The site on this target, a carboxymuconolactone decarboxylase-like domain-containing protein from Actinomycetes, posed a problem of mixed chemistry. It combined aromatic and small nonpolar side chains with charges of both signs, so a binder had to cover greasy surface without stranding polar groups. All structures and binding outcomes described here were computed rather than measured.

Target sequence: MSNDNRLALGDAFPAAFKAQAAQTQALWKRAEEIGVGRDLIELVFVRCSQINGCAFCLDVHVREGLKAGLSTQKLSVTAAWREAGDVYSEQEHAALALAEIACAPARVPFTMEEQAHAREVLGDDAAALLSWAAICINGWNRMHALSATPVGG

Starting binder sequence: MIDRDMLYRAMYVLIHRFPPRFDFSVDELEDALIEAYEELGGENFTHGDLADAALEILREREAAR

Predicted complex (target, then binder):
């Protein structure tokens, strides 16, 4: 299918793209300040991209996740993470739970108990940071999905 | 002529790979864009103009700090 008829939202509204980029850069800066690893953030990005069906984002963030040290095993079973046992650390489980919470549609509400457990495991600063990572990538997922951004060219 | 679709796709990769400041020389940014471009399956395009456009956008964000 030709991509010639796409509405490429970054080019269509560069200032909005820039604002969203700035939000992501603030995320990276905060993660550095509080010691949240790039790997946890990429795990959230991957899971959200799967839930939201953004193939472009998923391709990018699996590659960035590998560079950040996530194993191919961790990246390959993220869609079934609840059944993956101790493949994921306790912190990774909490990060994945926050990704699910951020992506939950209103008709399928998340539970505050899941959020409370993630906060217990991560601490409030890291839980807030990882929740904002999910917010950031949800925006990017929407932008690229609506733009029909191609994977690999 | 700049392939603006590829510019924004490559910028997405750069935004998610590098720190908040882009203190790259033009040559370094060009090299980073080539890497991102190839990862995205890009074909041979003139990427010098892509580097210039990316720097303009990134410097505006930096100046807003």

The starting design, a 65-residue minibinder, met the target mostly through its first helix, which ran from the target's R6 and D11, past F17, W28, F56 and H61, to E64. Each variant was made from the best design so far and compared with it.

## Variant 1: Y12L and R61H

With Y12L and R61H, predicted binding was weaker. The binder's Y12 had lain against the target's F56, V60, W140 and H144 and hydrogen-bonded to H61, while its R61 only grazed the target. Leucine offers neither ring nor hydroxyl, a plausible cost, but the variant could not be placed reliably and neither mutation was tested alone. Both were dropped.

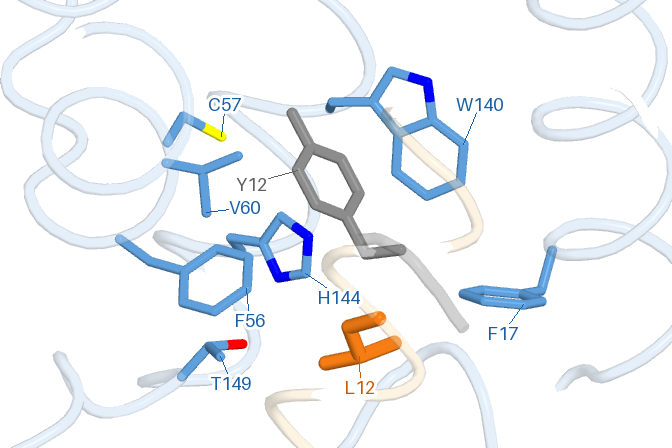
Y12L, with the old side chain in gray, the new one in orange and target residues, including F56, V60, W140 and H144, in blue. In every panel, a dashed line is a polar contact in that particular model; the text follows the consensus of the predictions, so the two can differ.

## Variant 2: R9F and Y12Q

The variant carrying R9F and Y12Q was predicted to bind more weakly and was discarded. The binder's R9 had touched the target's F56, T149 and P150, hydrogen-bonding to the P150 backbone. Phenylalanine cannot donate that bond, and glutamine lacks the broad face of tyrosine. With no trustworthy pose, either loss could have been responsible.

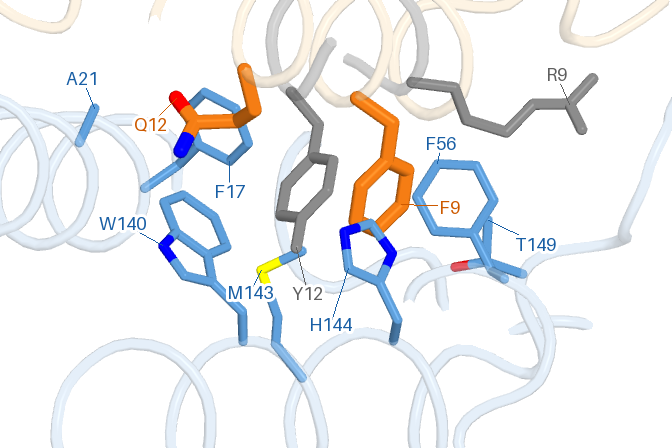
Y12Q and R9F, laid onto the earlier design's pose, near the target's F56, W140, H144 and T149.

## Variant 3: Y8H and R61D

Together, Y8H and R61D were expected to reduce affinity. The binder's Y8 had covered the target's G10, D11 and F17, which a smaller, more polar ring might do less well. However, R61D also reversed a charge on the binder's third helix, and the placement was too uncertain to separate the effects. Neither was kept.

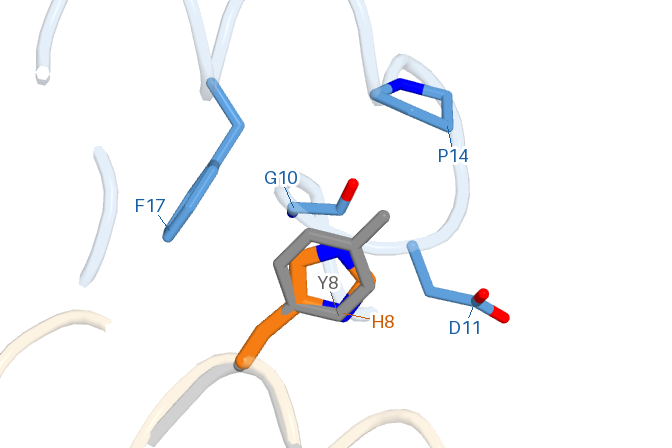
Y8H beside the target's G10, D11, P14 and F17.

## Variant 4: V13W and R61V

Predicted binding was weaker with V13W and R61V, and the pair was set aside. The binder's V13 had rested on the target's V60, where tryptophan may have been too bulky, though no dependable pose emerged to show this. Every variant that replaced the binder's R61 had also changed something else, leaving its role unresolved.

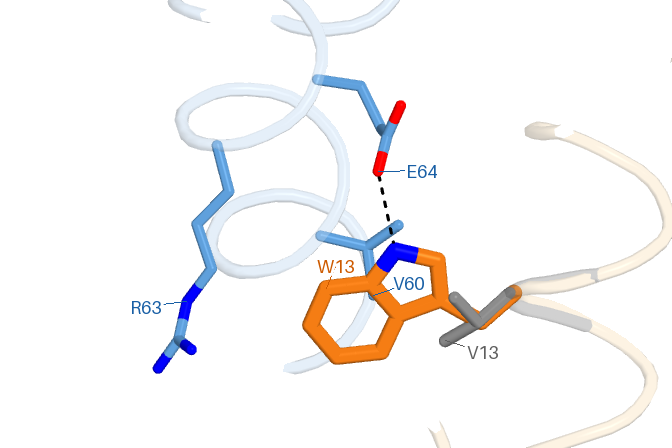
V13W near the target's V60, R63 and E64.

## Variant 5: R17N

R17N alone was expected to reduce affinity. The binder's R17 had formed a salt bridge with the target's E64, despite the like charge of K67 nearby. Asparagine is neutral and much shorter, so losing that bridge was the likely cause, although the new complex was too uncertain to inspect. Arginine stayed.

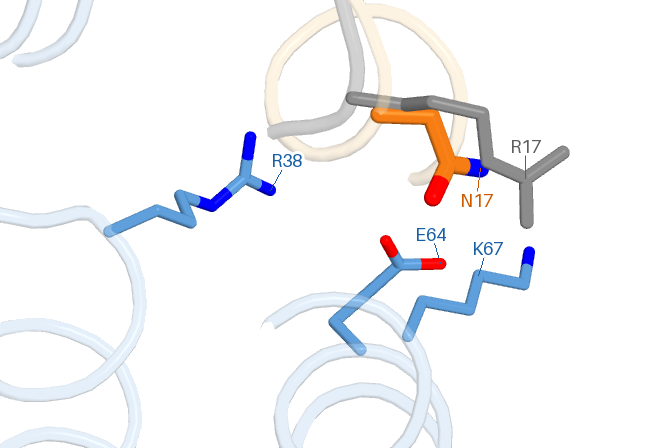
R17N with the target's R38, E64 and K67.

## Variant 6: I2S and D5E

The variant with I2S and D5E was predicted to bind far more tightly and became the best design so far. The binder's I2 had made no steady contact, whereas serine brushed the target's D11. Its longer E5 kept the salt bridge to the target's R6 and also reached A8.

The pose shifted as well. The binder's R4 and Y8 met the target's P14, and I15 met W140, while R9 lost its contact with F56 and its bond to P150, and V13 left V60. This reseating may have mattered more than either new side chain's own contacts.

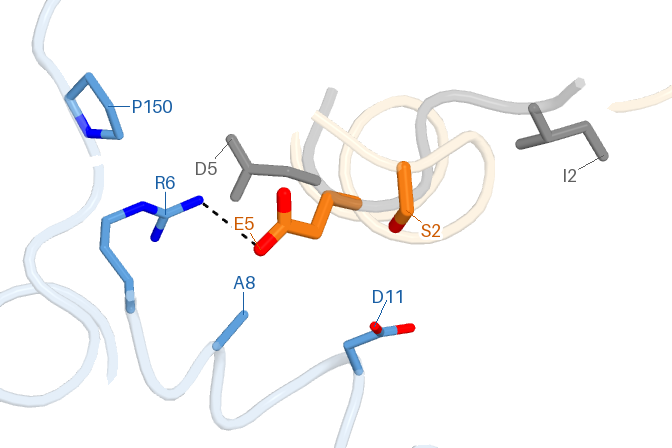
D5E and I2S near the target's R6, A8, D11 and P150.

## Variant 7: E5D and Y8R

E5D with Y8R left predicted binding about the same, and neither was adopted. The binder's D5 still paired with the target's R6 but fell short of A8. Its R8 gave up the target's P14 and made a salt bridge to D11, while its R4 lost its own bridge to that residue. One ion pair had apparently just replaced another.

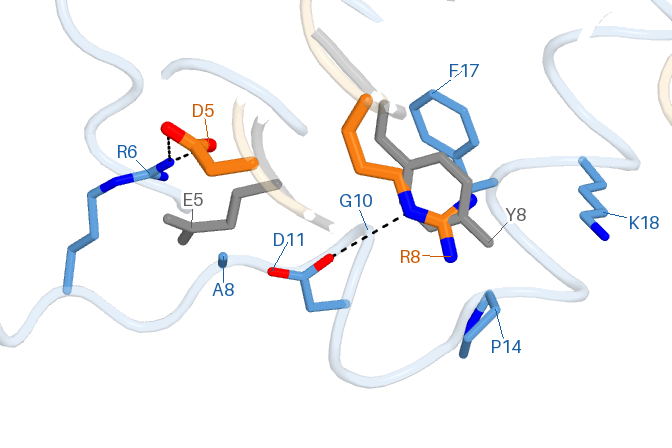
Y8R and E5D among the target's R6, A8, D11, P14 and F17.

## Variant 8: T46S

Predicted binding was far weaker with T46S, so threonine remained. The binder's T46, in the loop before the third helix, had touched the target's terminal G153. Serine removed only a methyl group, yet the variant had no reliable placement. Threonine's branching may have steadied the loop, but the contacts did not explain so large an effect.

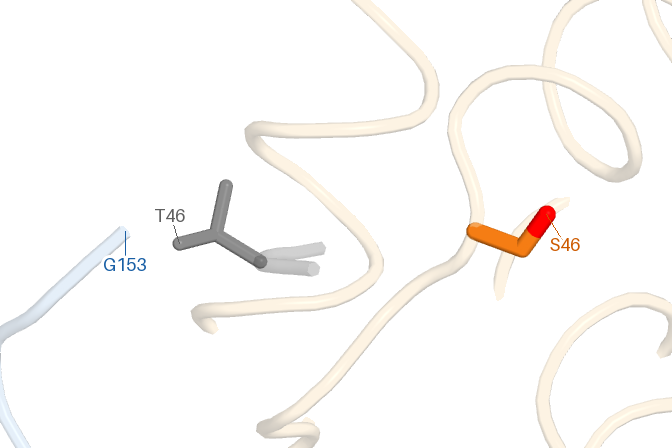
T46S, laid onto the earlier design's pose, next to the target's G153.

## Variant 9: E5D and V26Q

E5D and V26Q made no appreciable difference to predicted affinity and were not carried forward. The binder's D5 retained both R6 and A8 on the target. In the binder's second helix, Q26 covered the target's K18, A21 and A22 as valine had, and still hydrogen-bonded to Q25. Both mutations seemed to preserve the existing interactions.

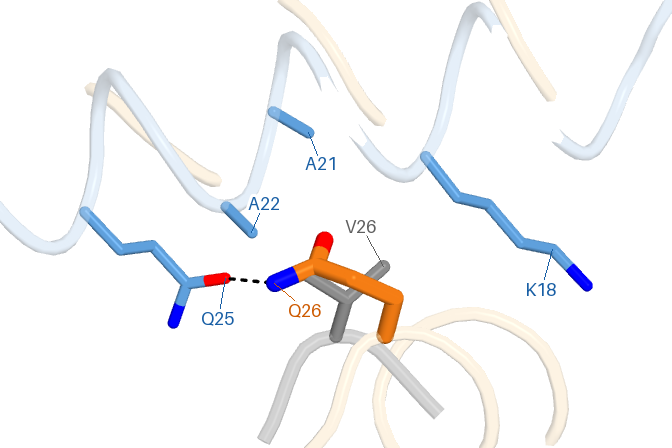
V26Q against the target's K18, A21, A22 and Q25.

## Variant 10: H16I

H16I was expected to reduce affinity and was dropped. The binder's H16 had hydrogen-bonded to the target's W28 and nestled against F45 and H61. Isoleucine kept the H61 contact and a backbone bond to the target's R38, but lost both W28 and F45. A flat ring with polar nitrogens apparently suited this spot better than a branched hydrocarbon.

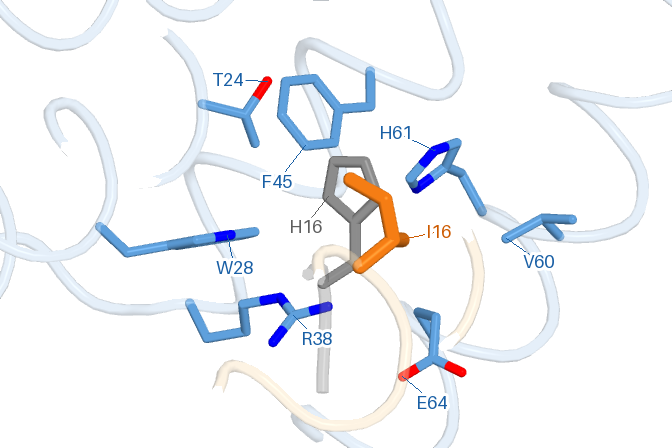
H16I surrounded by the target's W28, R38, F45 and H61.

## Variant 11: R9S and G48Y

With R9S and G48Y, predicted binding was stronger, making this the best design so far. The binder's R9 had sat close to the like charge of the target's R6. Serine removed that repulsion and touched F56 instead of T149 and P150.

The binder's G48 had offered only a backbone bond to the target's G153. Tyrosine instead lay against the target's V60 and R63 and hydrogen-bonded to D59, R63 and the V60 backbone, a good match for a polar-tipped ring. Charge relief and the new contacts could both have helped.

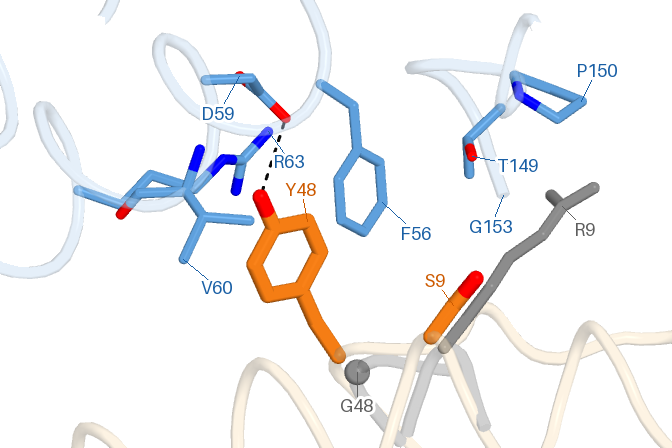
G48Y and R9S near the target's F56, D59, V60, R63 and P150.

## Variant 12: F18I

F18I was expected to enhance affinity and joined the best design so far. The binder's F18, just beyond the first helix, had only skimmed the target's R38, whereas I18 bonded to it through the backbone. The binder's H16 also settled against the target's W28, R17 met K67, and R21 made a backbone bond to E32, though Y12 lost H144. The benefit was probably indirect, with the smaller side chain letting the loop sit better.

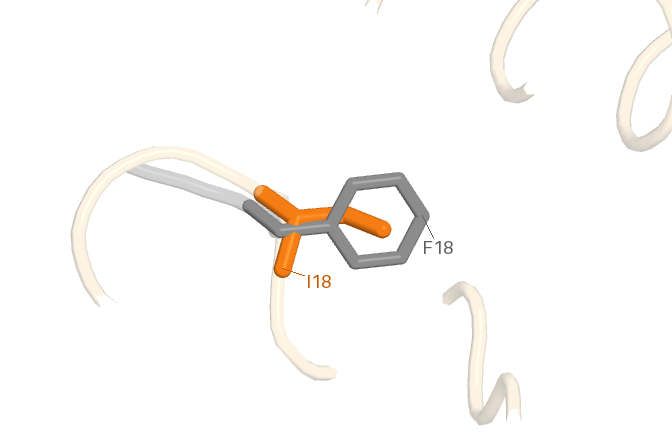
F18I, with no target residue near enough to be drawn.

## Variant 13: R17K

Predicted binding was essentially unchanged by R17K, and arginine was retained. The binder's lysine kept the salt bridge to the target's E64 and no longer leaned on K67, though it stayed near that charge. Taken with R17N, this suggested that a long, positive side chain mattered more than arginine itself.

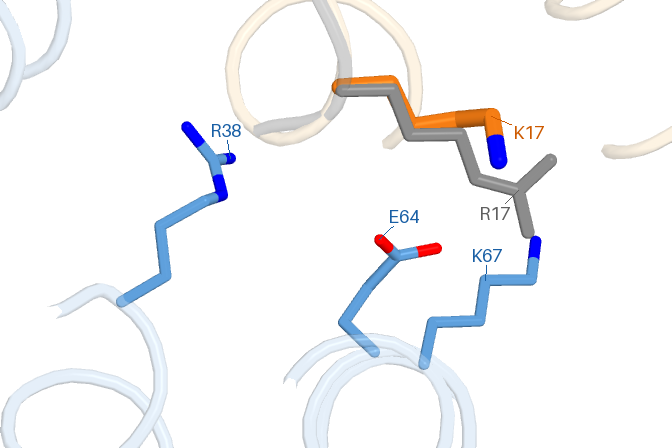
R17K beside the target's R38, E64 and K67.

## Variant 14: P19R and E30L

The variant combining P19R and E30L was predicted to bind more weakly and was left behind. Binder position 19 made no steady contact with either side chain. The binder's E30 had formed a salt bridge with the target's K18, which leucine scarcely reached. That lost pairing was the visible explanation, but removing proline may also have loosened the loop.

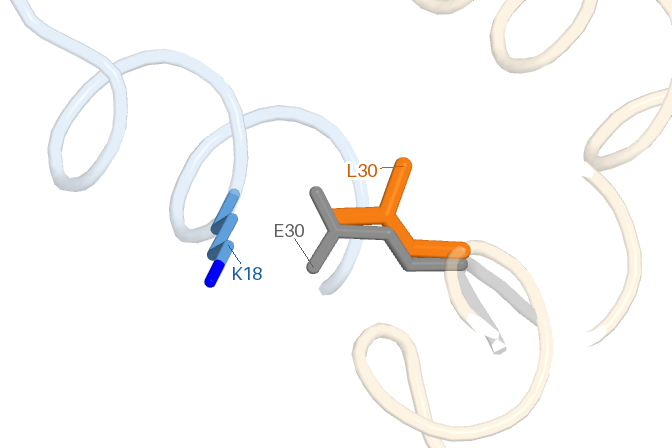
E30L facing the target's K18.

## Variant 15: M1F and H16K

With M1F and H16K, predicted binding was far weaker, and both were rejected. The binder's F1 extended methionine's contact with the target's P150 to T149 and G153. Its K16 still touched the target's W28, F45 and H61, but lost the hydrogen bond to W28 and put a charge among aromatic rings, which was probably costly. The binder's I15 and T46 also lost the target's W140 and G153, respectively. Neither mutation's share could be isolated.

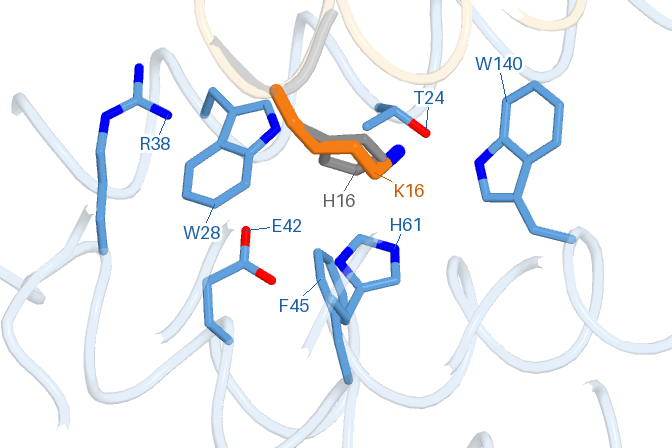
H16K among the target's W28, R38, E42, F45 and H61.

## Variant 16: H16F

H16F was expected to reduce affinity, so histidine stayed. Phenylalanine kept the contacts with the target's W28, F45 and H61 and added T24, but could not hydrogen-bond to W28. The binder's I18 also lost its backbone bond to the target's R38. Every replacement for histidine had given up the W28 bond, suggesting that filling the space was not enough.

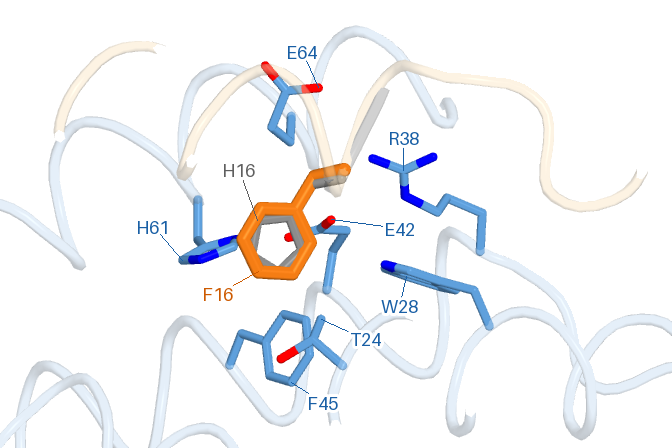
H16F among the target's T24, W28, R38, F45 and H61.

## Variant 17: Y8R and P20Q

Y8R with P20Q gave weaker predicted binding, and neither was kept. The binder's R8 again traded the target's P14 for a salt bridge to D11, while its S2 lost a hydrogen bond to D11. Its P20 had rested on the target's W28, K29 and E32. Glutamine lost K29, and the binder's I15 lost its backbone bond to W28. Y8R had been tolerated alongside E5D, which cast suspicion on losing the rigid proline, but the backgrounds differed.

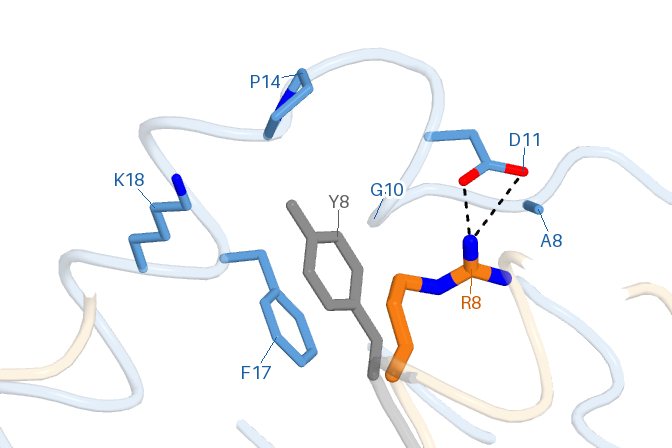
Y8R near the target's G10, D11, P14 and F17.

## The final design

The best design overall was variant 12, carrying I2S, D5E, R9S, F18I and G48Y. It was predicted to bind far more tightly than the starting design, and its interface was modelled with confidence.

Final binder sequence: MSDREMLYSAMYVLIHRIPPRFDFSVDELEDALIEAYEELGGENFTHYDLADAALEILREREAAR

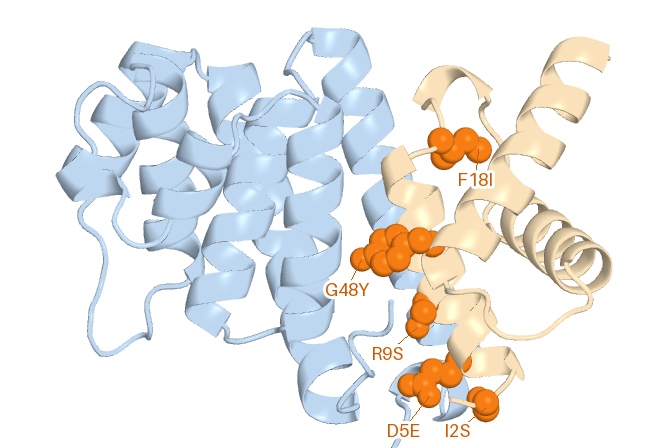
The whole final complex, with the target in pale blue, the binder in pale orange and the side chains that differ from the start as orange spheres.

The predictions favored a first helix presenting rings that could also hydrogen-bond. The clearest case was the binder's H16, bonded to the target's W28 beside F45 and H61. The binder's Y12 played a similar part against the target's F56, H61 and W140, as did Y48 from the third helix against D59, V60 and R63, though neither was changed alone. The binder's Y8, M11 and I15 covered the nonpolar surface around the target's F17 and A21.

Around this core, the predictions favored complementary charges: an acid at binder position 5 for the target's R6, arginine or lysine at 17 for E64, and probably an acid at 30 for K18. They also favored threonine at binder position 46, isoleucine over phenylalanine at 18 and, less certainly, serine at 2 and 9 and the prolines at 19 and 20. The changes to avoid, on these predictions, were a purely nonpolar side chain at 16, a short neutral one at 17 and serine at 46, and probably also a charge at 16 or loss of the ring at 12.